A proline sits on a helix of the target, a HEAT repeat protein, where side chains from both the strands and the helix of a 68-residue minibinder meet it. Every structure and outcome described here is a computed prediction, untested by experiment.

Target sequence: MIHVFNYLSSSLGKTDESANISLAKQIVSAEDNEAIKELIQLLQSKNKRIQHDCIKVLYEIGYLSPIMIAAYYLDFITLLTSKDNRLQWGAMTALDAILLLQHEAIFPLLPQLIAIAEQGSVITRDKCIAILIKYLSLEHEDVFPLLHEQLLKCPPNQLPMYAEQALKVVPRQYKTDLSKMLTNRLDGVEKESKKTRIRKVIKKLQE

Starting binder: MSAEWKKLSYWEFRIEGNTLYVRFEDGEIVPVDFDPSARRTPEEAAQTRQQMREIWRRGWLAFRRRRR

Predicted starting complex, target first:
Amino acid sequence: MIHVFNYLSSSLGKTDESANISLAKQIVSAEDNEAIKELIQLLQSKNKRIQHDCIKVLYEIGYLSPIMIAAYYLDFITLLTSKDNRLQWGAMTALDAILLLQHEAIFPLLPQLIAIAEQGSVITRDKCIAILIKYLSLEHEDVFPLLHEQLLKCPPNQLPMYAEQALKVVPRQYKTDLSKMLTNRLDGVEKESKKTRIRKVIKKLQE
Amino acid sequence: MSAEWKKLSYWEFRIEGNTLYVRFEDGEIVPVDFDPSARRTPEEAAQTRQQMREIWRRGWLAFRRRRR
Repeated sequence: MIHVFNYLSSSLGKTDESANISLAKQIVSAEDNEAIKELIQLLQSKNKRIQHDCIKVLYEIGYLSPIMIAAYYLDFITLLTSKDNRLQWGAMTALDAILLLQHEAIFPLLPQLIAIAEQGSVITRDKCIAILIKYLSLEHEDVFPLLHEQLLKCPPNQLPMYAEQALKVVPRQYKTDLSKMLTNRLDGVEKESKKTRIRKVIKKLQE
Repeated sequence: MSAEWKKLSYWEFRIEGNTLYVRFEDGEIVPVDFDPSARRTPEEAAQTRQQMREIWRRGWLAFRRRRR
């Protein structure tokens, strides 16, 4: 049995994530579910560096094999309430990684995720948008109003990227609403290159 | 323990225990039970999902009327 604490990047004196990424790969390859339980318990650590390492290892496992961490979605929801930006966006990243497996369970919690993302870092908002995009890809079309609100309120710098993502999944019945909202926001975007990206999305919505 | 109401464009919400409370502009409050420990049938899970969709749609229609 491996004590994951001893293999975390901070425990090895490393300044980058290479040890945490390697640990995630090892846990997935070995199907080491006990290591995952230990990582989840260590999210309660008083030591921020250990918490940061553990959430990093966990969402890297989520990228590789989301089924191994999907059962812990409530632990990630709890972690979203942290005032630590790294833990908050790490938890949202983990939720995004498992979303396709837990979409039914997470669905009633979307208002909470959105409220956190609206007050969170850019990464936290990016991952929340990705979650809403995944719901639309699963044909949960009535999630579109939540995505529309986020695009309406998002900073101008992020709008081109979010619009491009939304274009891929927007339900037919909502294309006109999205096109009108993007058109109305165009004057608020300063950089011409960003305006051009948004105009391209608008043109494709009208096709 | 009381949780504060959080505001979105379409409605307000708060979570208390395993219940989501949604408050609309007319003051109506709708509870949604999402207890993660409950062993729900697929039909029960679909009912919760449908209830949430109705809440989103109601907020969306109100939003569109205000921006008409």

That proline is Pro111. Below, residues numbered up to 68 are the binder's, and all higher ones are the target's.

## Leu8 and Phe63

Leu8 rests against the target's Glu149, and Phe63 against His148 and Leu152. What happens with phenylalanine in place of Leu8 and leucine in place of Phe63?

The variant is predicted to bind worse than the start and cannot be placed reliably. Both positions stay hydrophobic, so shape may matter at either.

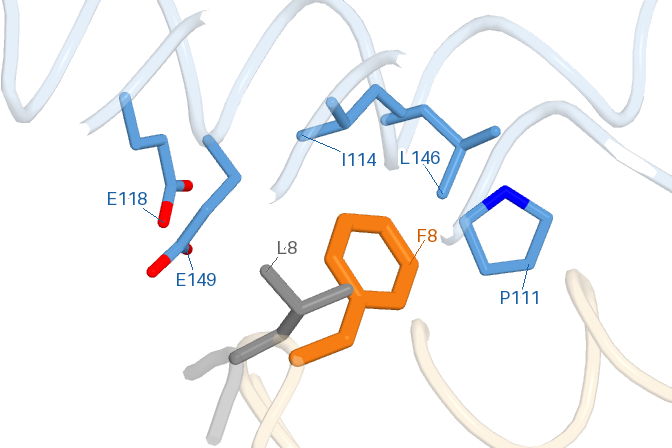
Phenylalanine (orange) in place of Leu8 (gray), with target residues in blue, including Leu146 and Glu149. In every panel, a dashed line is a polar contact in that particular model; the description keeps to bonds found in a majority of the models.

## Phe13 and Leu20

Both strand residues touch Pro111, and Phe13 also meets Gln112 and Ala115. How do methionine in place of Phe13 and lysine in place of Leu20 fare?

They come out behind in the prediction, with no dependable pose. Losing the ring or putting charge beside the proline could be responsible.

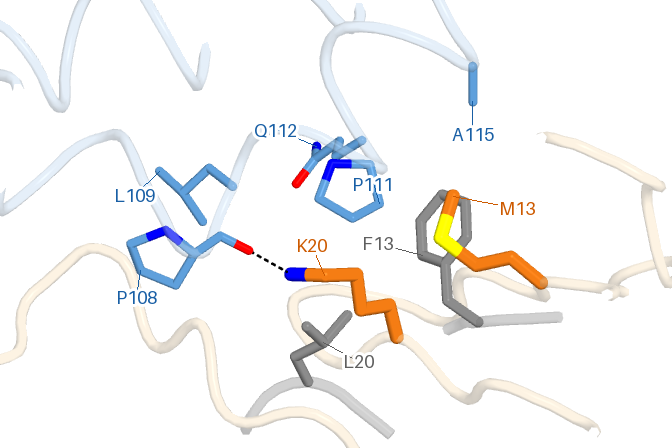
Methionine in place of Phe13 and lysine in place of Leu20, near Pro111 and Gln112.

## Leu8 and Pro36

Leu8 contacts Glu149, while the loop residue Pro36 meets Leu74. What about lysine in place of Leu8 and serine in place of Pro36?

The pair is predicted to diminish binding, and the pose is uncertain. Either substitution may sacrifice useful nonpolar contact.

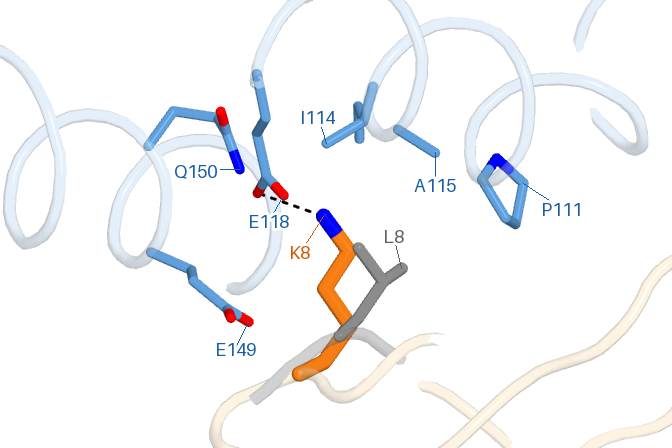
Lysine in place of Leu8, near Glu118 and Glu149.

## Ser9 and Met52

Ser9 hydrogen-bonds to Glu149 from a loop, and helical Met52 covers Phe107, Pro108 and Pro111. What follows from histidine in place of Ser9 and valine in place of Met52?

Predicted binding worsens, leaving the contacts unclear. Valine may lack the reach, or histidine may crowd the loop.

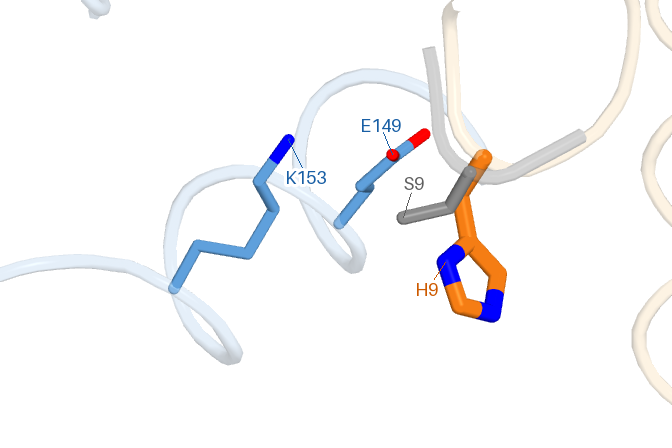
Histidine in place of Ser9, near Glu149 and Lys153.

## Tyr10 and Trp11

Tyr10 touches Glu149 and hydrogen-bonds to Pro145's backbone, while Trp11 leans on Leu146. What do glycine in place of Tyr10 and lysine in place of Trp11 do?

Together they are predicted to be harmful. No trustworthy pose emerges, perhaps because so much aromatic surface is removed.

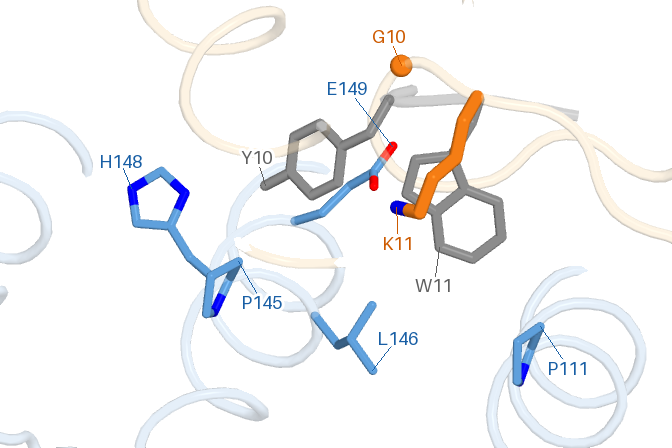
Glycine in place of Tyr10 and lysine in place of Trp11, near Pro145 and Leu146.

## Lys7 and Ile15

On the strands, Lys7 grazes Glu118 and Ile15 contacts Gln112. Do serine in place of Lys7 and glutamate in place of Ile15 matter?

The prediction is about level, so the start remains the best design so far. Ser7 brushes Glu118 and Lys153, and Glu15 still meets Gln112, a polar partner that apparently tolerates either side chain.

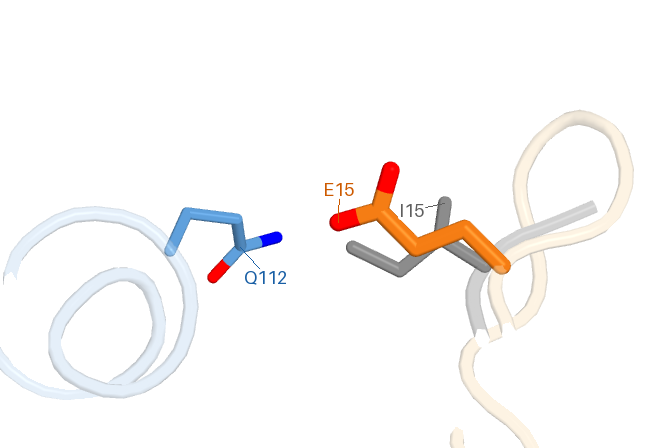
Glutamate in place of Ile15 beside Gln112, with the old binder overlaid on the new pose.

## Phe13

Phe13 spans Pro111, Gln112 and Ala115. How does lysine in place of Phe13 fare?

It is predicted to bind worse, with no settled placement. A flexible, charged chain probably covers this largely nonpolar patch less well than a ring.

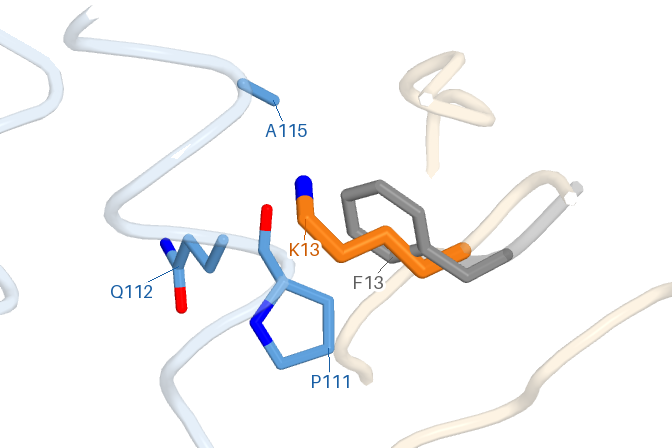
Lysine in place of Phe13, near Pro111, Gln112 and Ala115.

## Arg57

From the helix, Arg57 only just reaches Asp142. What does phenylalanine in place of Arg57 change?

The substitution is predicted to be harmless but is not kept. The ring merely skims Tyr174, probably too lightly to help, and Trp56 loses contact with Phe107.

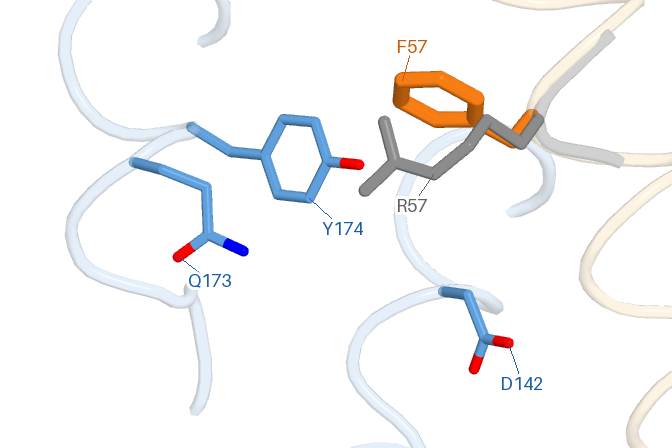
Phenylalanine in place of Arg57, near Asp142 and Tyr174.

## Trp56 and charge

Helical Trp56 lies against Phe107, Pro111, Asp142 and Leu146. How does arginine in place of Trp56 suit these neighbors?

It comes out behind in the prediction, without a reliable pose. Arginine could pair with aspartate, but likely suits the hydrophobic neighbors poorly.

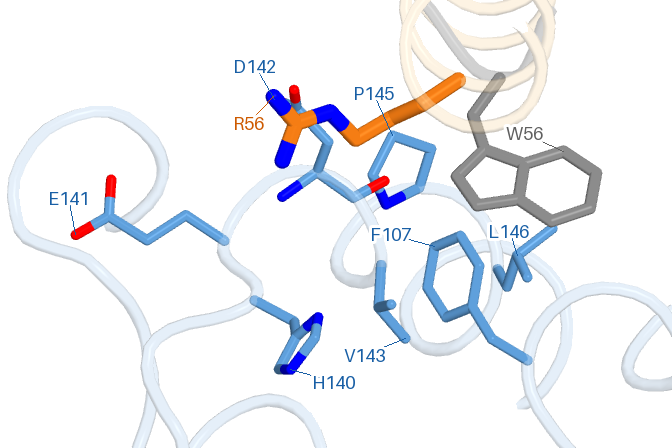
Arginine in place of Trp56, overlaid on the earlier pose near Phe107 and Asp142.

## Trp56 and size

Among those same neighbors, what about glycine in place of Trp56?

This variant is predicted to bind worse, its placement again doubtful. Glycine presumably leaves a gap and may loosen the helix.

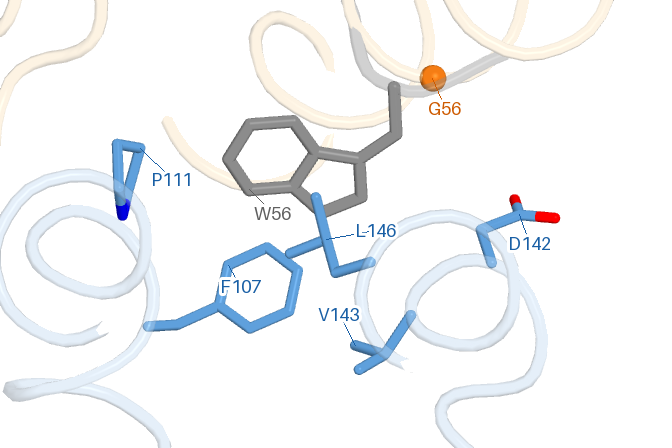
Glycine in place of Trp56, overlaid on the earlier pose near Pro111 and Leu146.

## Trp60

One helical turn along, Trp60 contacts Pro145, His148, Tyr174 and Asp177. What does alanine in place of Trp60 do?

It is predicted to boost binding, giving a new best design so far. Ala60 meets Asp142 and Pro145, Leu8 gains Ile114 and Leu146, and Arg57 settles against Asp142, although Ser9 and Tyr10 lose hydrogen bonds. Removing bulk may let the binder seat more snugly.

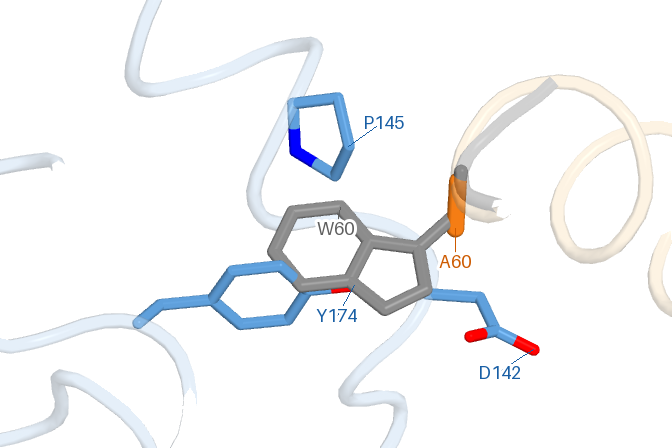
Alanine in place of Trp60 near Asp142 and Pro145, with the old binder overlaid on the new pose.

## Arg68

The terminal Arg68 has no lasting target contact. With Ala60 retained, does glutamine in place of Arg68 matter?

Predicted binding is essentially unchanged, and arginine stays. Glutamine finds no steady partner either, which probably explains the indifference.

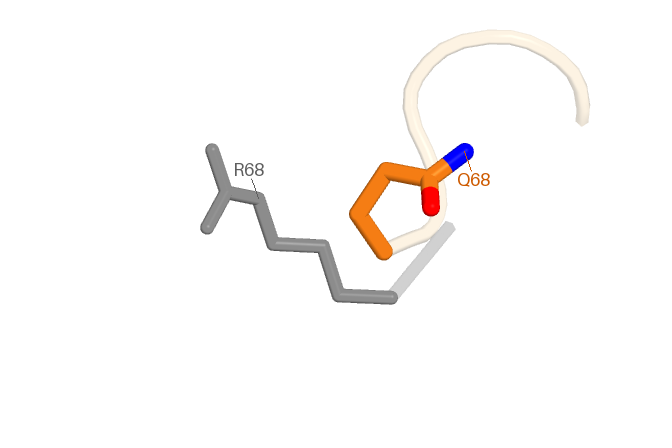
Glutamine in place of Arg68, with no target residue close enough to show.

## Pro36 and Arg57

Pro36 touches Leu74, and Arg57 now rests on Asp142. How do tyrosine in place of Pro36 and glutamate in place of Arg57 fare?

The variant falls far behind in the prediction and lacks a credible pose. Glutamate may repel Asp142, or tyrosine may disturb the loop.

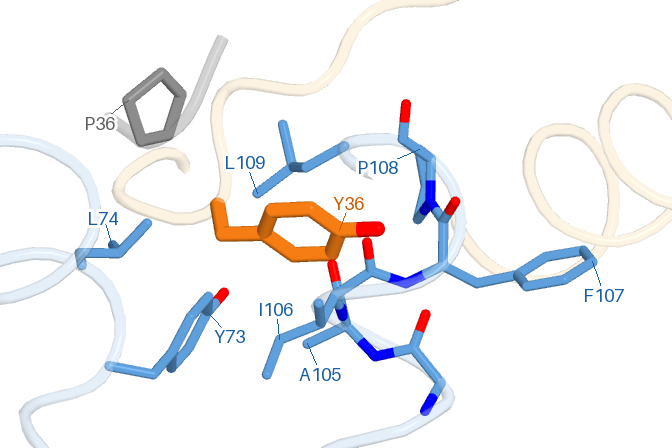
Tyrosine in place of Pro36, overlaid on the earlier pose near Leu74 and Pro108.

## Met52 and Trp56

Both residues press against Phe107 and Pro111. What comes of lysine in place of Met52 and asparagine in place of Trp56?

Binding is predicted to be far worse, with no dependable contacts. Polar side chains likely fit this hydrophobic patch badly, though their separate effects are unknown.

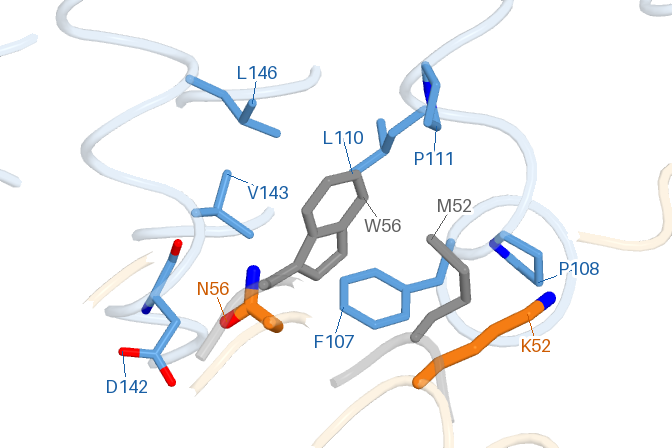
Lysine in place of Met52 and asparagine in place of Trp56, overlaid on the earlier pose near Phe107 and Pro111.

## Ser9 and Ser37

Ser9 now only brushes Pro145, Leu146 and Glu149, and Ser37, in another loop, has no steady partner. What about leucine in place of Ser9 and arginine in place of Ser37?

The pair comes out ahead in the prediction, and both are kept. Leu9 nestles against Pro145 and Leu146, while Arg37 hydrogen-bonds to Thr78. Either the nonpolar cover or the new bond could explain the gain.

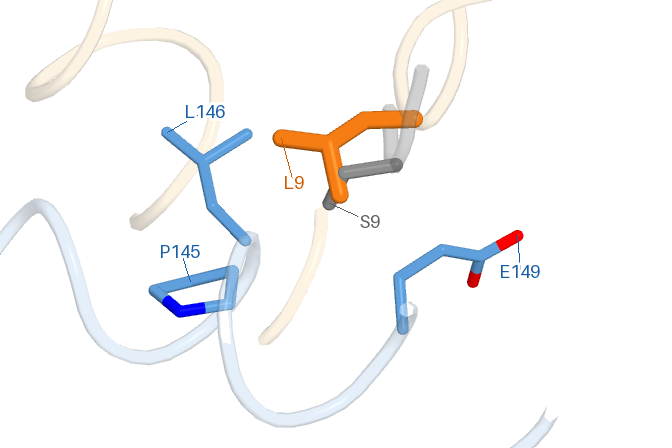
Leucine in place of Ser9, near Pro145, Leu146 and Glu149.

## Leu9 and Phe63

Leu9 covers Pro145 and Leu146, and Phe63 now meets Phe144 along with Trp60's former partners. What happens with valine in place of Leu9 and arginine in place of Phe63?

They are predicted to diminish binding greatly, and the pose changes. Val9 moves to Gln112, Ala115 and Ile116, while Arg63 forms salt bridges with Glu118 and Glu149 near the like-charged Lys153. These contacts apparently cannot replace the original packing.

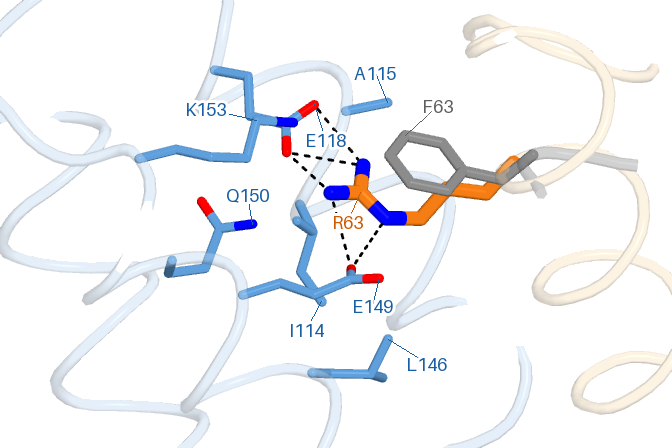
Arginine in place of Phe63 near Glu118, Glu149 and Lys153, with the old binder overlaid on the new pose.

## Lys6 and Arg49

Lys6 grazes Ala115 from a strand, and helical Arg49 forms a salt bridge with Glu104. How do phenylalanine in place of Lys6 and serine in place of Arg49 fare?

Together they are predicted to be helpful, and both are kept. Phe6 covers Pro111 and Ala115, Ser49 hydrogen-bonds to Glu104, and Arg53 takes over the salt bridge. The pair may add nonpolar contact while keeping Glu104 satisfied.

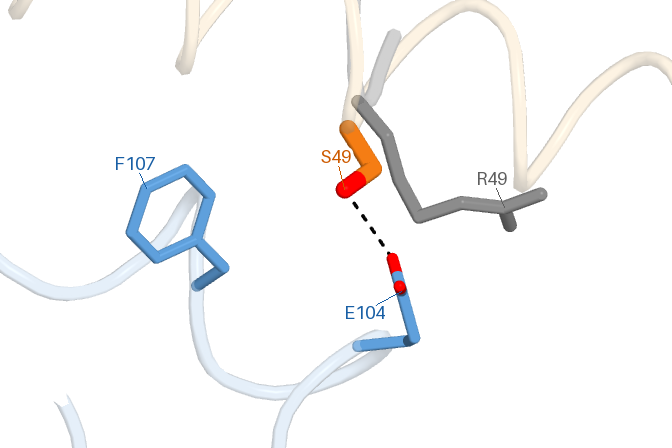
Serine in place of Arg49, near Glu104 and Phe107.

## What the target favors

The best design overall carries Phe6, Leu9, Arg37, Ser49 and Ala60. It is predicted to bind far better than the start, with a confidently modelled interface.

Final binder: MSAEWFKLLYWEFRIEGNTLYVRFEDGEIVPVDFDPRARRTPEEAAQTSQQMREIWRRGALAFRRRRR

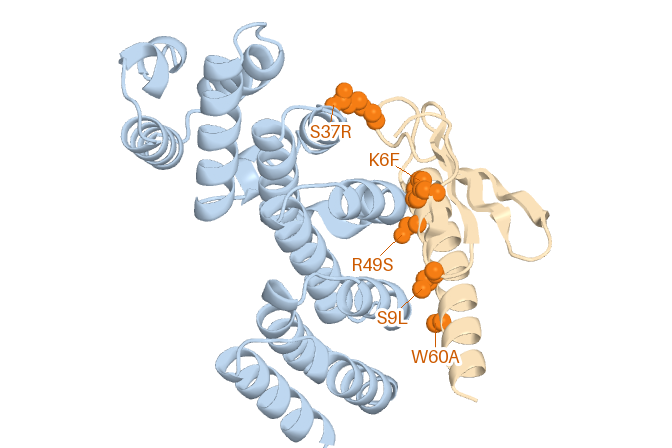
The final complex, with the target pale blue, the binder pale orange and the substituted side chains as orange spheres.

The predictions favor hydrophobic cover around the target's Pro111: Phe6, Leu8, Phe13 and Leu20 from the strands, and Met52 and Trp56 from the helix. Single substitutions most directly support aromatic rings at positions 13 and 56. Around Pro145, the favored combination is leucine at 9, a small residue at 60 and an aromatic ring at 63. Polar partners line the edges, with Ser49 and Arg53 meeting Glu104, Arg64 meeting Tyr174, and Arg67 meeting Asp177.

The predictions argue against positive charge at 13 or 56, stripping away the side chain at 56, and tryptophan's bulk at 60. Less certainly, since the evidence comes from paired substitutions, they also disfavor charge at 8, 20, 52 or 63 and an acid at 57, beside Asp142.